# Fitting a helical minibinder to NasT

The surface covered by this binder was a long helical face of NasT, a response regulator from Enterobacteriaceae. A stripe rich in leucine ran along it, bordered by glutamines and leading into a more charged stretch. The 87-residue minibinder laid two helices, joined by a loop, against that face.

Target sequence: MTPRLDKQLLPLVRQQAYELQQLSSQLASLKDALEERKLIEKAKSLLMTHQGMQEEQAWQTLRKMAMDKNQRMVEIARALLMVKAIWAANTKGVDAQSMGILCLPAVHF

Starting binder: DKILIILQMLTSLIKIIIKILKKILKKLKKRFKKLEEKKAKGKMSPEEAEEASEELDKIMEMMKRNLKFLRKFNKKIFEALMKMMSA

Folding the sequences together gives this model.
């Protein structure tokens, strides 16, 4: 028997499996990047709303906090959003300035 | 044999679909990059940014489903070829 069609198809199917895996990995990386950006945007909005910051000031504050703690900005964003949720659940009637001060120290953990 | 011809046609179909998915992924990367650039320049409201992000999420989820199906389908073609070669 000369080269059979099944022997010709096998390498093609293997290459397709590799290409599909690469596409899946690239898509997962893009989805992760979008999710991280969403968290950072939420933290930025938190700073703008509760601290009266302008957008550029909020970005610079997040960057400075990340640099000071040697952490990625997404980790700072997660911490800020978690602290806000805890603070809102535990305190009623506390003014916005007091809330802002308490939120910042808690990020150290 | 008729079964091998069918497998060849299916393999060719998957090849075409992979080309389409590569183009879609390239467009998704470009849209994500443009979204980041518009946000950096302050040219996008929070509502516009959220809507654009939701559109990207929907397209990415659809693509994830298609890739999962194609990987399973391609694996079945591989298994059928291996069975035929062992006969």
């Amino acid at each position: 028997m000369t080269p059979r069609l099944d022997k010709q198809l096998l390498p093609l199917v293997r290459q397709q499996a590799y290409e599909l895996q690469q596409l899946s990995s690239q898509l997962a990386s893009l989805k992760d990047a979008l999710e991280e950006r969403k968290l950072i945007e939420k933290a930025k909005s938190l700073l703008m709303t509760h601290q009266g910051m302008q957008e550029e000031q909020a970005w610079q504050t997040l960057r400075k906090m990340a640099m000071d703690k040697n952490q990625r900005m997404v980790e700072i964003a997660r911490a800020l959003l978690m602290v806000k949720a805890i603070w809102a659940a535990n305190t009623k009637g506390v003014d916005a300035q007091s809330m802002g001060i308490l939120c910042l120290p808690a990020v150290h953990f | 044999d008729k079964i091998l011809i069918i497998l060849q046609m299916l393999t060719s179909l998957i090849k075409i679909i992979i080309k389409i998915l590569k183009k879609i992924l390239k467009k998704l990367k470009k849209r994500f990059k443009k979204l980041e650039e518009k946000k950096a320049k302050g040219k996008m409201s929070p509502e516009e940014a959220e809507e654009a992000s939701e559109e990207l999420d929907k397209i990415m989820e659809m693509m994830k489903r298609n890739l999962k199906f194609l990987r399973k389908f391609n694996k079945k073609i591989f298994e059928a070829l291996m069975k035929m070669m062992s006969a």

All structures and binding effects described here were inferred by computation, not observed experimentally. Each trial made substitutions in the binder, beginning from the baseline, meaning the best design up to that point.

## Along the glutamine border

Trial 1 combined T11A and R71Q. Binder Thr11 had a backbone hydrogen bond with target Gln16, and binder Arg71 rested on target Leu20. The pair was predicted to be harmless, and the baseline stayed. Ala11 only grazed the target, while Gln71 kept Leu20 and hydrogen-bonded to target Gln21. Binder Asn74 picked up Gln16, possibly offsetting the lost bond.

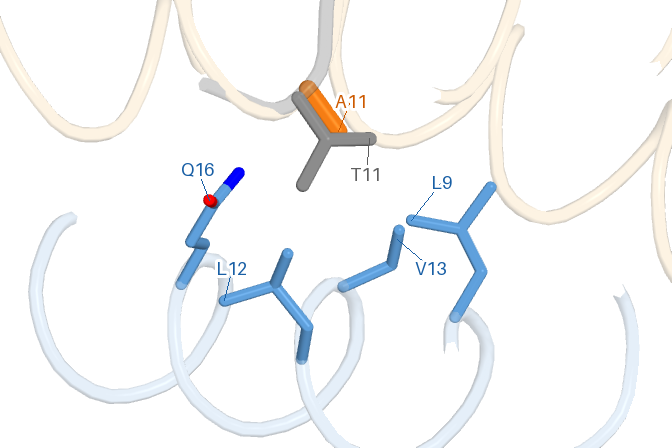
T11A is shown beside target Leu9, Leu12, Val13 and Gln16, with the old side chain gray, the new one orange and target residues blue. In every panel, a dashed line is a polar contact in that particular model; a bond that most other predictions lack is treated as absent in the text.

Trial 2 repeated T11A with K29Q, replacing a lysine that hydrogen-bonded to target Gln26 and lay against Leu30. The design came out level in the prediction and was set aside. Gln29 held only Leu30, binder Met85 left target Asp6, and binder Asn74 again bonded to Gln16. The bond to Gln26 appeared dispensable.

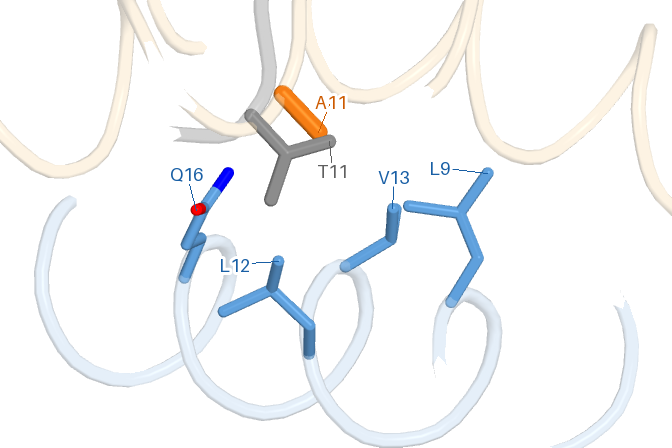
T11A is shown with target Leu9, Leu12, Val13 and Gln16.

## Around the binder's loop

Trial 3 made G42F in the loop and I59D in the second helix. Neither original residue had a steady contact with the target. The pair was predicted to be helpful and became the baseline.

Phe42 settled against target Glu55, Glu56 and Trp59, while Asp59 of the binder stayed out of the interface. Binder Glu54 gained a salt bridge to target Lys38, and binder Leu56 and Asp57 met target Leu34, although binder Gln8 lost target Leu5. A phenyl ring can cover a tryptophan and the carbon stems of glutamates as glycine cannot. That larger footprint was the likely reason, though the substitutions were not tested separately.

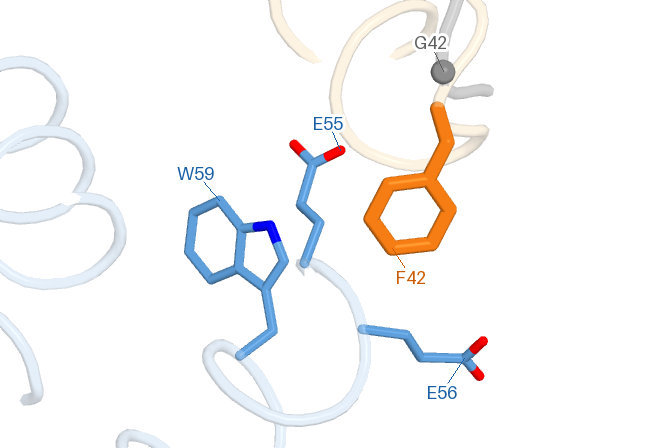
G42F is shown with target Glu55, Glu56 and Trp59.

Trial 4 introduced K39A and S53A on either side of the loop. Binder Lys39 formed a salt bridge with target Glu41, and Ser53 brushed target Leu34 and Lys38. This design came out ahead in the prediction, and both alanines were carried forward.

Ala39 sat against target Arg37, and Ala53 against Leu34 and Lys38. Binder Pro46 gained target Glu41, Lys44 and Ser45. Binder Asp57 no longer lay near the like charge of target Glu35, while binder Glu36 lost its packing against Arg37 but kept the salt bridge. Small, helix-friendly side chains may have let this end seat more closely, outweighing the loss of the lysine's charge pair.

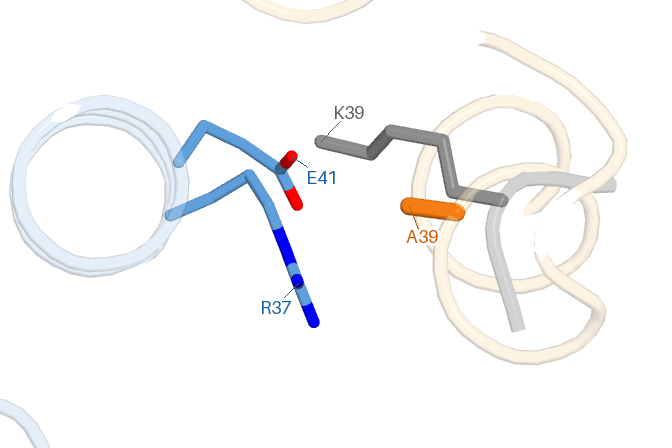
K39A is shown with target Arg37 and Glu41.

## Along the second helix

Trial 5 paired R71Q with F78E. Binder Arg71 now touched target Leu20 and hydrogen-bonded to Gln21, and Phe78 covered target Leu10, Val13 and Arg14. Predicted affinity hardly moved, so neither was kept. Gln71 preserved the Leu20 contact and the hydrogen bond. Glu78 kept Val13, lost Leu10 and formed a salt bridge with Arg14, perhaps an even trade of burial for charge pairing.

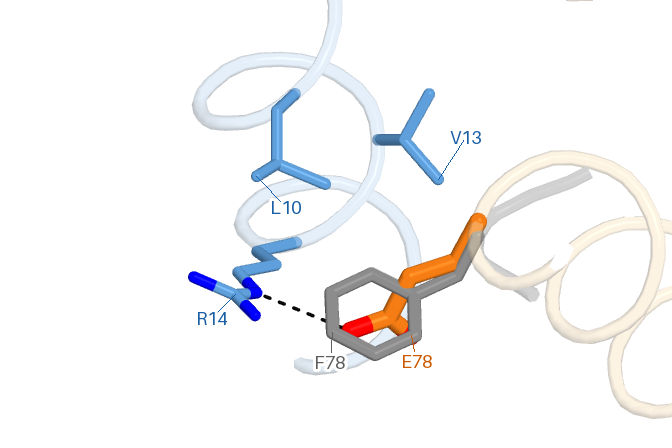
F78E is shown with target Leu10, Val13 and Arg14.

In trial 6, F78E came with P46E. Binder Pro46, at the start of the second helix, nestled among target Glu41, Lys44, Ser45, Met48 and Glu55. The combination was expected to reduce affinity and was dropped.

Glu78 behaved as before, but Glu46 offered only a hydrogen bond to Ser45. Binder Glu36 and Ala39 lost their hold on target Arg37, and binder Glu47 lost its bond to Ser45. Since F78E had been tolerated in trial 5, suspicion fell on putting a flexible acid in place of a compact ring near the target's glutamates.

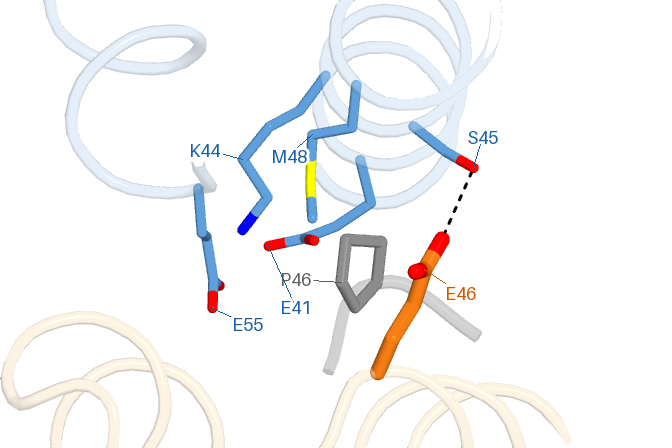
P46E is shown with target Glu41, Lys44, Ser45, Met48 and Glu55.

## The leucine stripe

Trial 7 made L70A and R71Q, changing neighbours that both leaned on target Leu20. The prediction was essentially unchanged, as was the baseline. Both new residues still reached Leu20, though the bond to target Gln21 disappeared. Binder Leu67 gained target Leu27, and binder Phe78 lost target Arg14. Position 70 apparently did not need a large side chain.

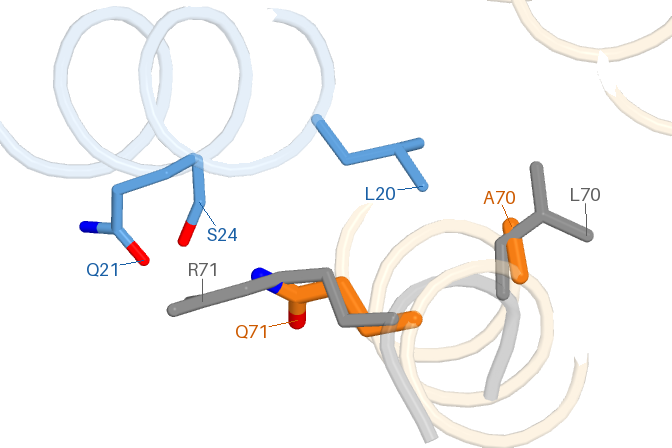
R71Q and L70A are shown with target Leu20, Gln21 and Ser24.

Trial 8 tested L4F and R71Y. Binder Leu4 touched target Leu5 and Asp6, and Arg71 lay over target Leu20 and Gln21. The aromatics were predicted to be harmless but were not adopted. Phe4 contacted target Leu5 and Leu9, and Tyr71 added target Ala17 to the arginine's contacts, while binder Asn74 lost Leu20. The rings seemed mostly to redistribute the packing.

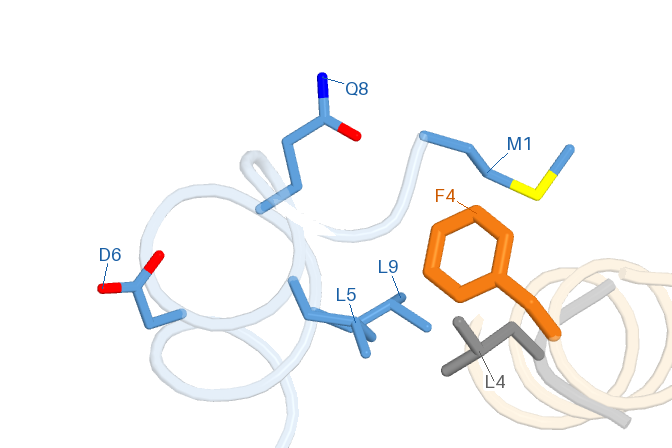
L4F is shown with target Met1, Leu5, Asp6, Gln8 and Leu9.

Trial 9 brought in L21Y and L70F. Binder Leu21 skimmed target Leu23, and Leu70 met target Leu20. The design came out neither ahead nor behind in the prediction, leaving the baseline in place. Each ring made only a glancing contact with the same partner, suggesting that the added bulk found little to cover.

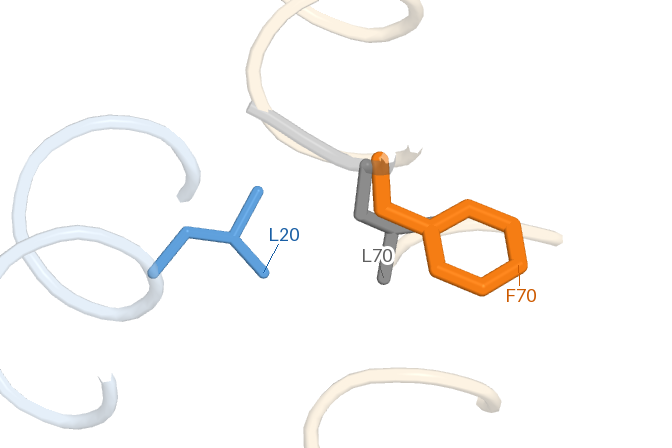
L70F is shown with target Leu20.

## The two ends of the interface

Trial 10 combined A53V and M85R. Binder Ala53 fitted against target Leu34 and Lys38, and Met85 against target Asp6 and Leu10. The pair was predicted to be harmful and was discarded.

Val53 kept the same partners, but binder Ala39 lost target Arg37, and binder Pro46 lost target Glu41 and Lys44. Arg85 retained Leu10 and sat near the positive charge of target Arg14. The branched valine might have wedged the loop end outward, the arginines might have repelled each other, or both.

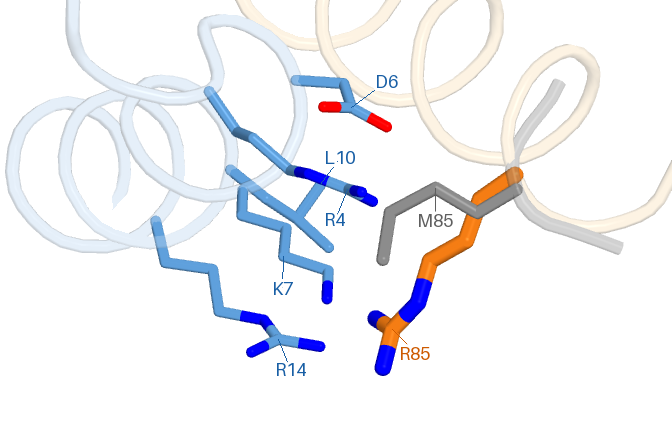
M85R is shown with target Arg4, Asp6, Lys7, Leu10 and Arg14.

Trial 11 made P46S and M82S. Binder Pro46 occupied its patch around target Ser45, and Met82 lay on target Leu10. This design came out behind in the prediction and was not kept.

Ser46 hydrogen-bonded to the backbone and side chain of target Glu41, and Ser82 scarcely reached Leu10. Binder Ala39 and Glu47 again lost target Arg37 and Ser45, respectively. As in trial 6, hydrogen bonding seemed a poor replacement for the proline's fit, although losing the methionine could also have contributed.

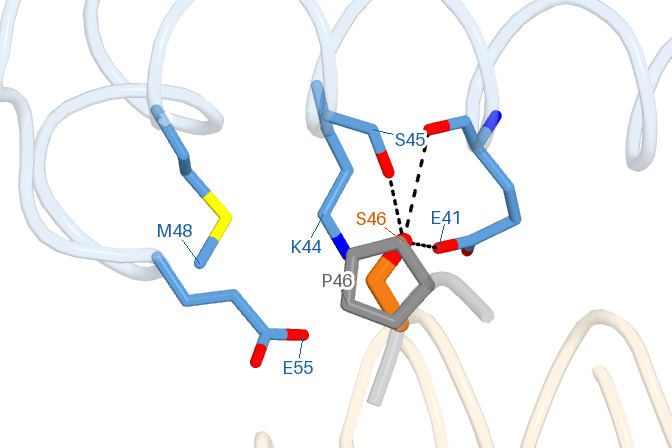
P46S is shown with target Glu41, Lys44, Ser45, Met48 and Glu55.

## Along the first helix and its partner

Trial 12 tried K15H and K29L. Binder Lys15 grazed target Gln16, and Lys29 engaged target Gln26 and Leu30. No real change in affinity was predicted, and the baseline stood. His15 remained peripheral, and Leu29 kept only Leu30. This agreed with trial 2 in suggesting that the bond to Gln26 added little.

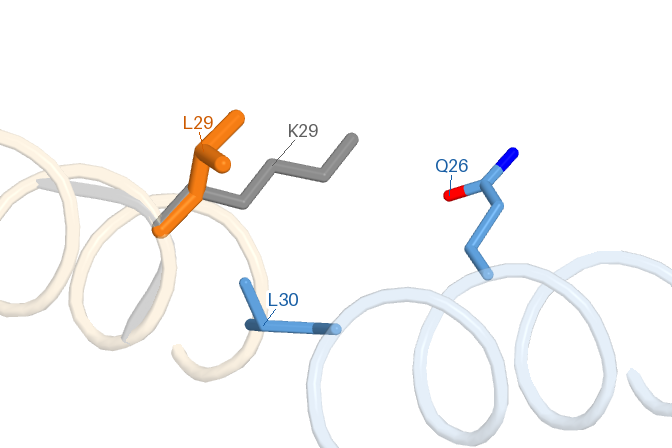
K29L is shown with target Gln26 and Leu30.

Trial 13 joined T11F to R71S. Binder Thr11 touched target Leu9 besides bonding to Gln16, and Arg71 held target Leu20 and Gln21. The predicted result was a draw, and neither was retained. Phe11 spread across target Leu9, Leu12, Val13 and Gln16, while Ser71 hardly reached Leu20. Binder Asn74 bonded to Gln16, and binder Gln8 lost Leu9. Gains and losses may have cancelled.

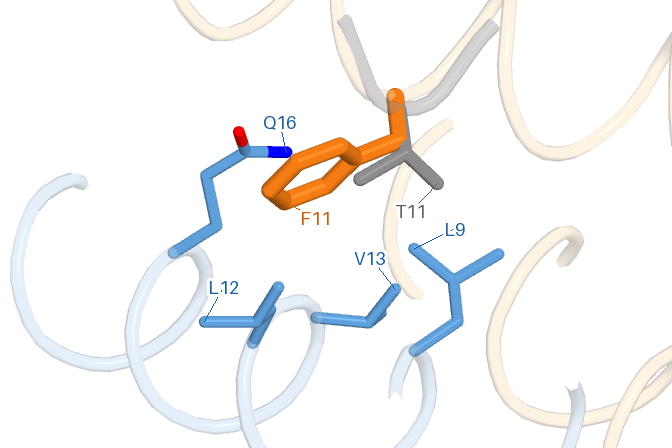
T11F is shown with target Leu9, Leu12, Val13 and Gln16.

Trial 14 made Q8Y and E61R. Binder Gln8 lay against target Leu5 and Leu9 in this baseline, and Glu61 formed a salt bridge with target Lys31. The substitutions were predicted to be harmless and went no further. Tyr8 kept both leucines, but Arg61 gave up the bridge. Binder Ile77, Phe78 and Met82 lost target Val13, Arg14 and Leu10, respectively. The contacts did not explain why these losses were tolerated.

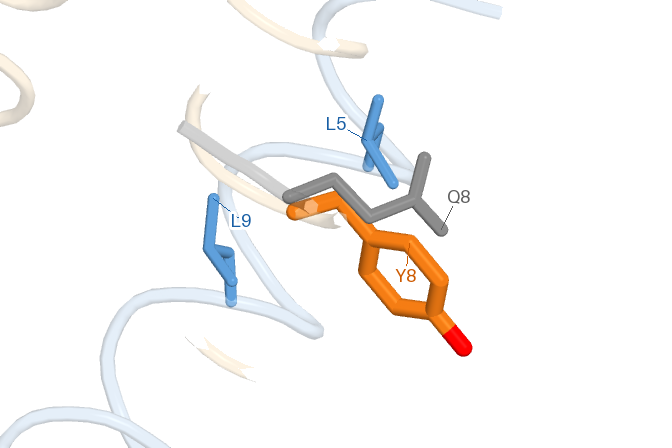
Q8Y is shown with target Leu5 and Leu9.

Trial 15 paired I14L with M85R. Binder Ile14 rested on target Gln16, and Met85 on target Asp6 and Leu10. Expected affinity stayed about the same, with no change of baseline. Both replacements kept those partners, and binder Asn74 gained target Ala17. Arg85 avoided target Arg14 this time, so the setback in trial 10 probably reflected the valine or the arginine's different placement.

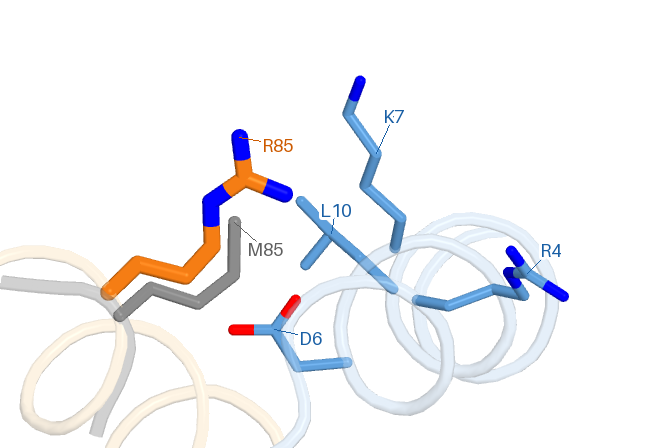
M85R is shown with target Arg4, Asp6, Lys7 and Leu10.

Trial 16 tested L7E and F78M. Binder Leu7 brushed target Leu9, and Phe78 covered target Leu10, Val13 and Arg14. The pair came out even in the prediction and was left out. Glu7 stayed at the fringe, and Met78 held only Val13. Together with trial 5, this suggested that position 78 did not require a ring.

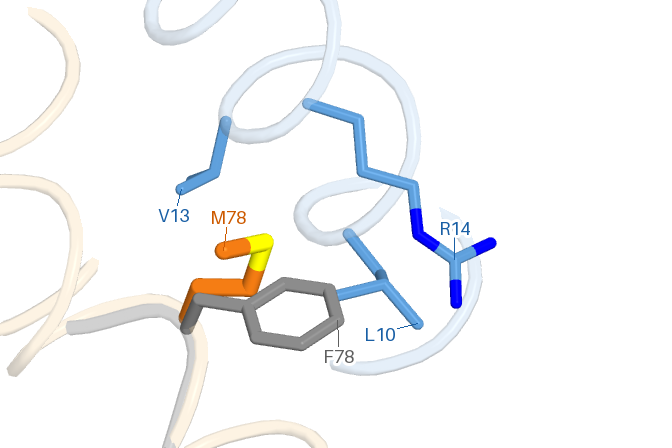
F78M is shown with target Leu10, Val13 and Arg14.

## From the loop to the middle of the face

Trial 17 made A39D and F42L. Binder Ala39 sat against target Arg37, and Phe42 against target Glu55, Glu56 and Trp59. These substitutions were expected to reduce affinity and were rejected.

Asp39 formed a salt bridge with Arg37 but lay near the negative charge of target Glu41, and binder Glu36 lost its own bridge to Arg37. Leu42 merely skimmed Glu55, and binder Pro46 lost target Glu41 and Lys44. Both the missing ring and the crowding of acids could have unseated this end.

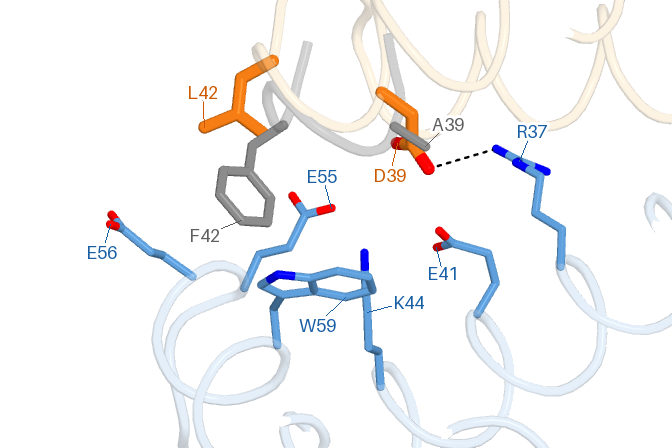
F42L and A39D are shown with target Arg37, Glu41, Lys44, Glu55, Glu56 and Trp59.

Trial 18 combined I14V and R71K. Binder Ile14 touched target Gln16, and Arg71 touched target Leu20 and Gln21. The pair was predicted to be harmless but did not displace the baseline. Val14 kept Gln16, while Lys71 kept Leu20 and hydrogen-bonded to target Gln21 and Ser24. These similar side chains presumably did much the same job.

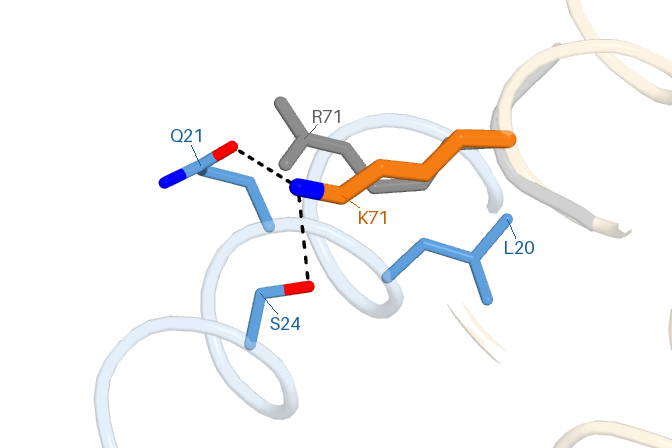
R71K is shown with target Leu20, Gln21 and Ser24.

## The whole interface

The best design was the one from trial 4, carrying K39A, G42F, S53A and I59D. It came out ahead of the start in the prediction, and its interface was modelled with confidence.

Final binder: DKILIILQMLTSLIKIIIKILKKILKKLKKRFKKLEEKAAKFKMSPEEAEEAAEELDKDMEMMKRNLKFLRKFNKKIFEALMKMMSA

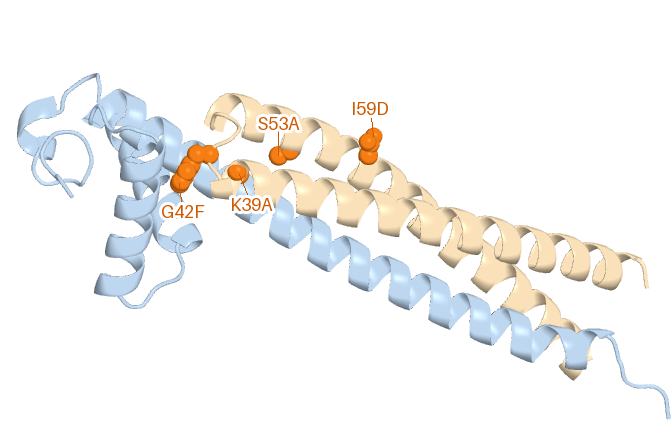
The final complex is shown with the target pale blue, the binder pale orange and the side chains that differ from the start as orange spheres.

The predictions favored a binder that covered the leucine stripe and also fitted closely at its loop end. Nonpolar binder residues Ile18, Leu25, Phe32, Met60, Met63, Leu67 and Leu81 lined the stripe, with salt bridges to target Glu19, Lys31, Arg37 and Lys38 alongside. Those nonpolar positions were never varied, so their role was inferred from contacts alone. Binder positions 11, 14, 29, 70, 71 and 78 each accepted different side chains without a predicted gain.

At the loop end, the favored arrangement was an aromatic ring at binder position 42 against target Trp59, proline at 46, and small alanines at 39 and 53. Every design that fell behind had altered one of these, though always alongside another substitution. The predictions thus argued against an acid at 39, a smaller aliphatic residue at 42, a polar replacement at 46 and branching at 53, even where the change offered a new hydrogen bond or salt bridge.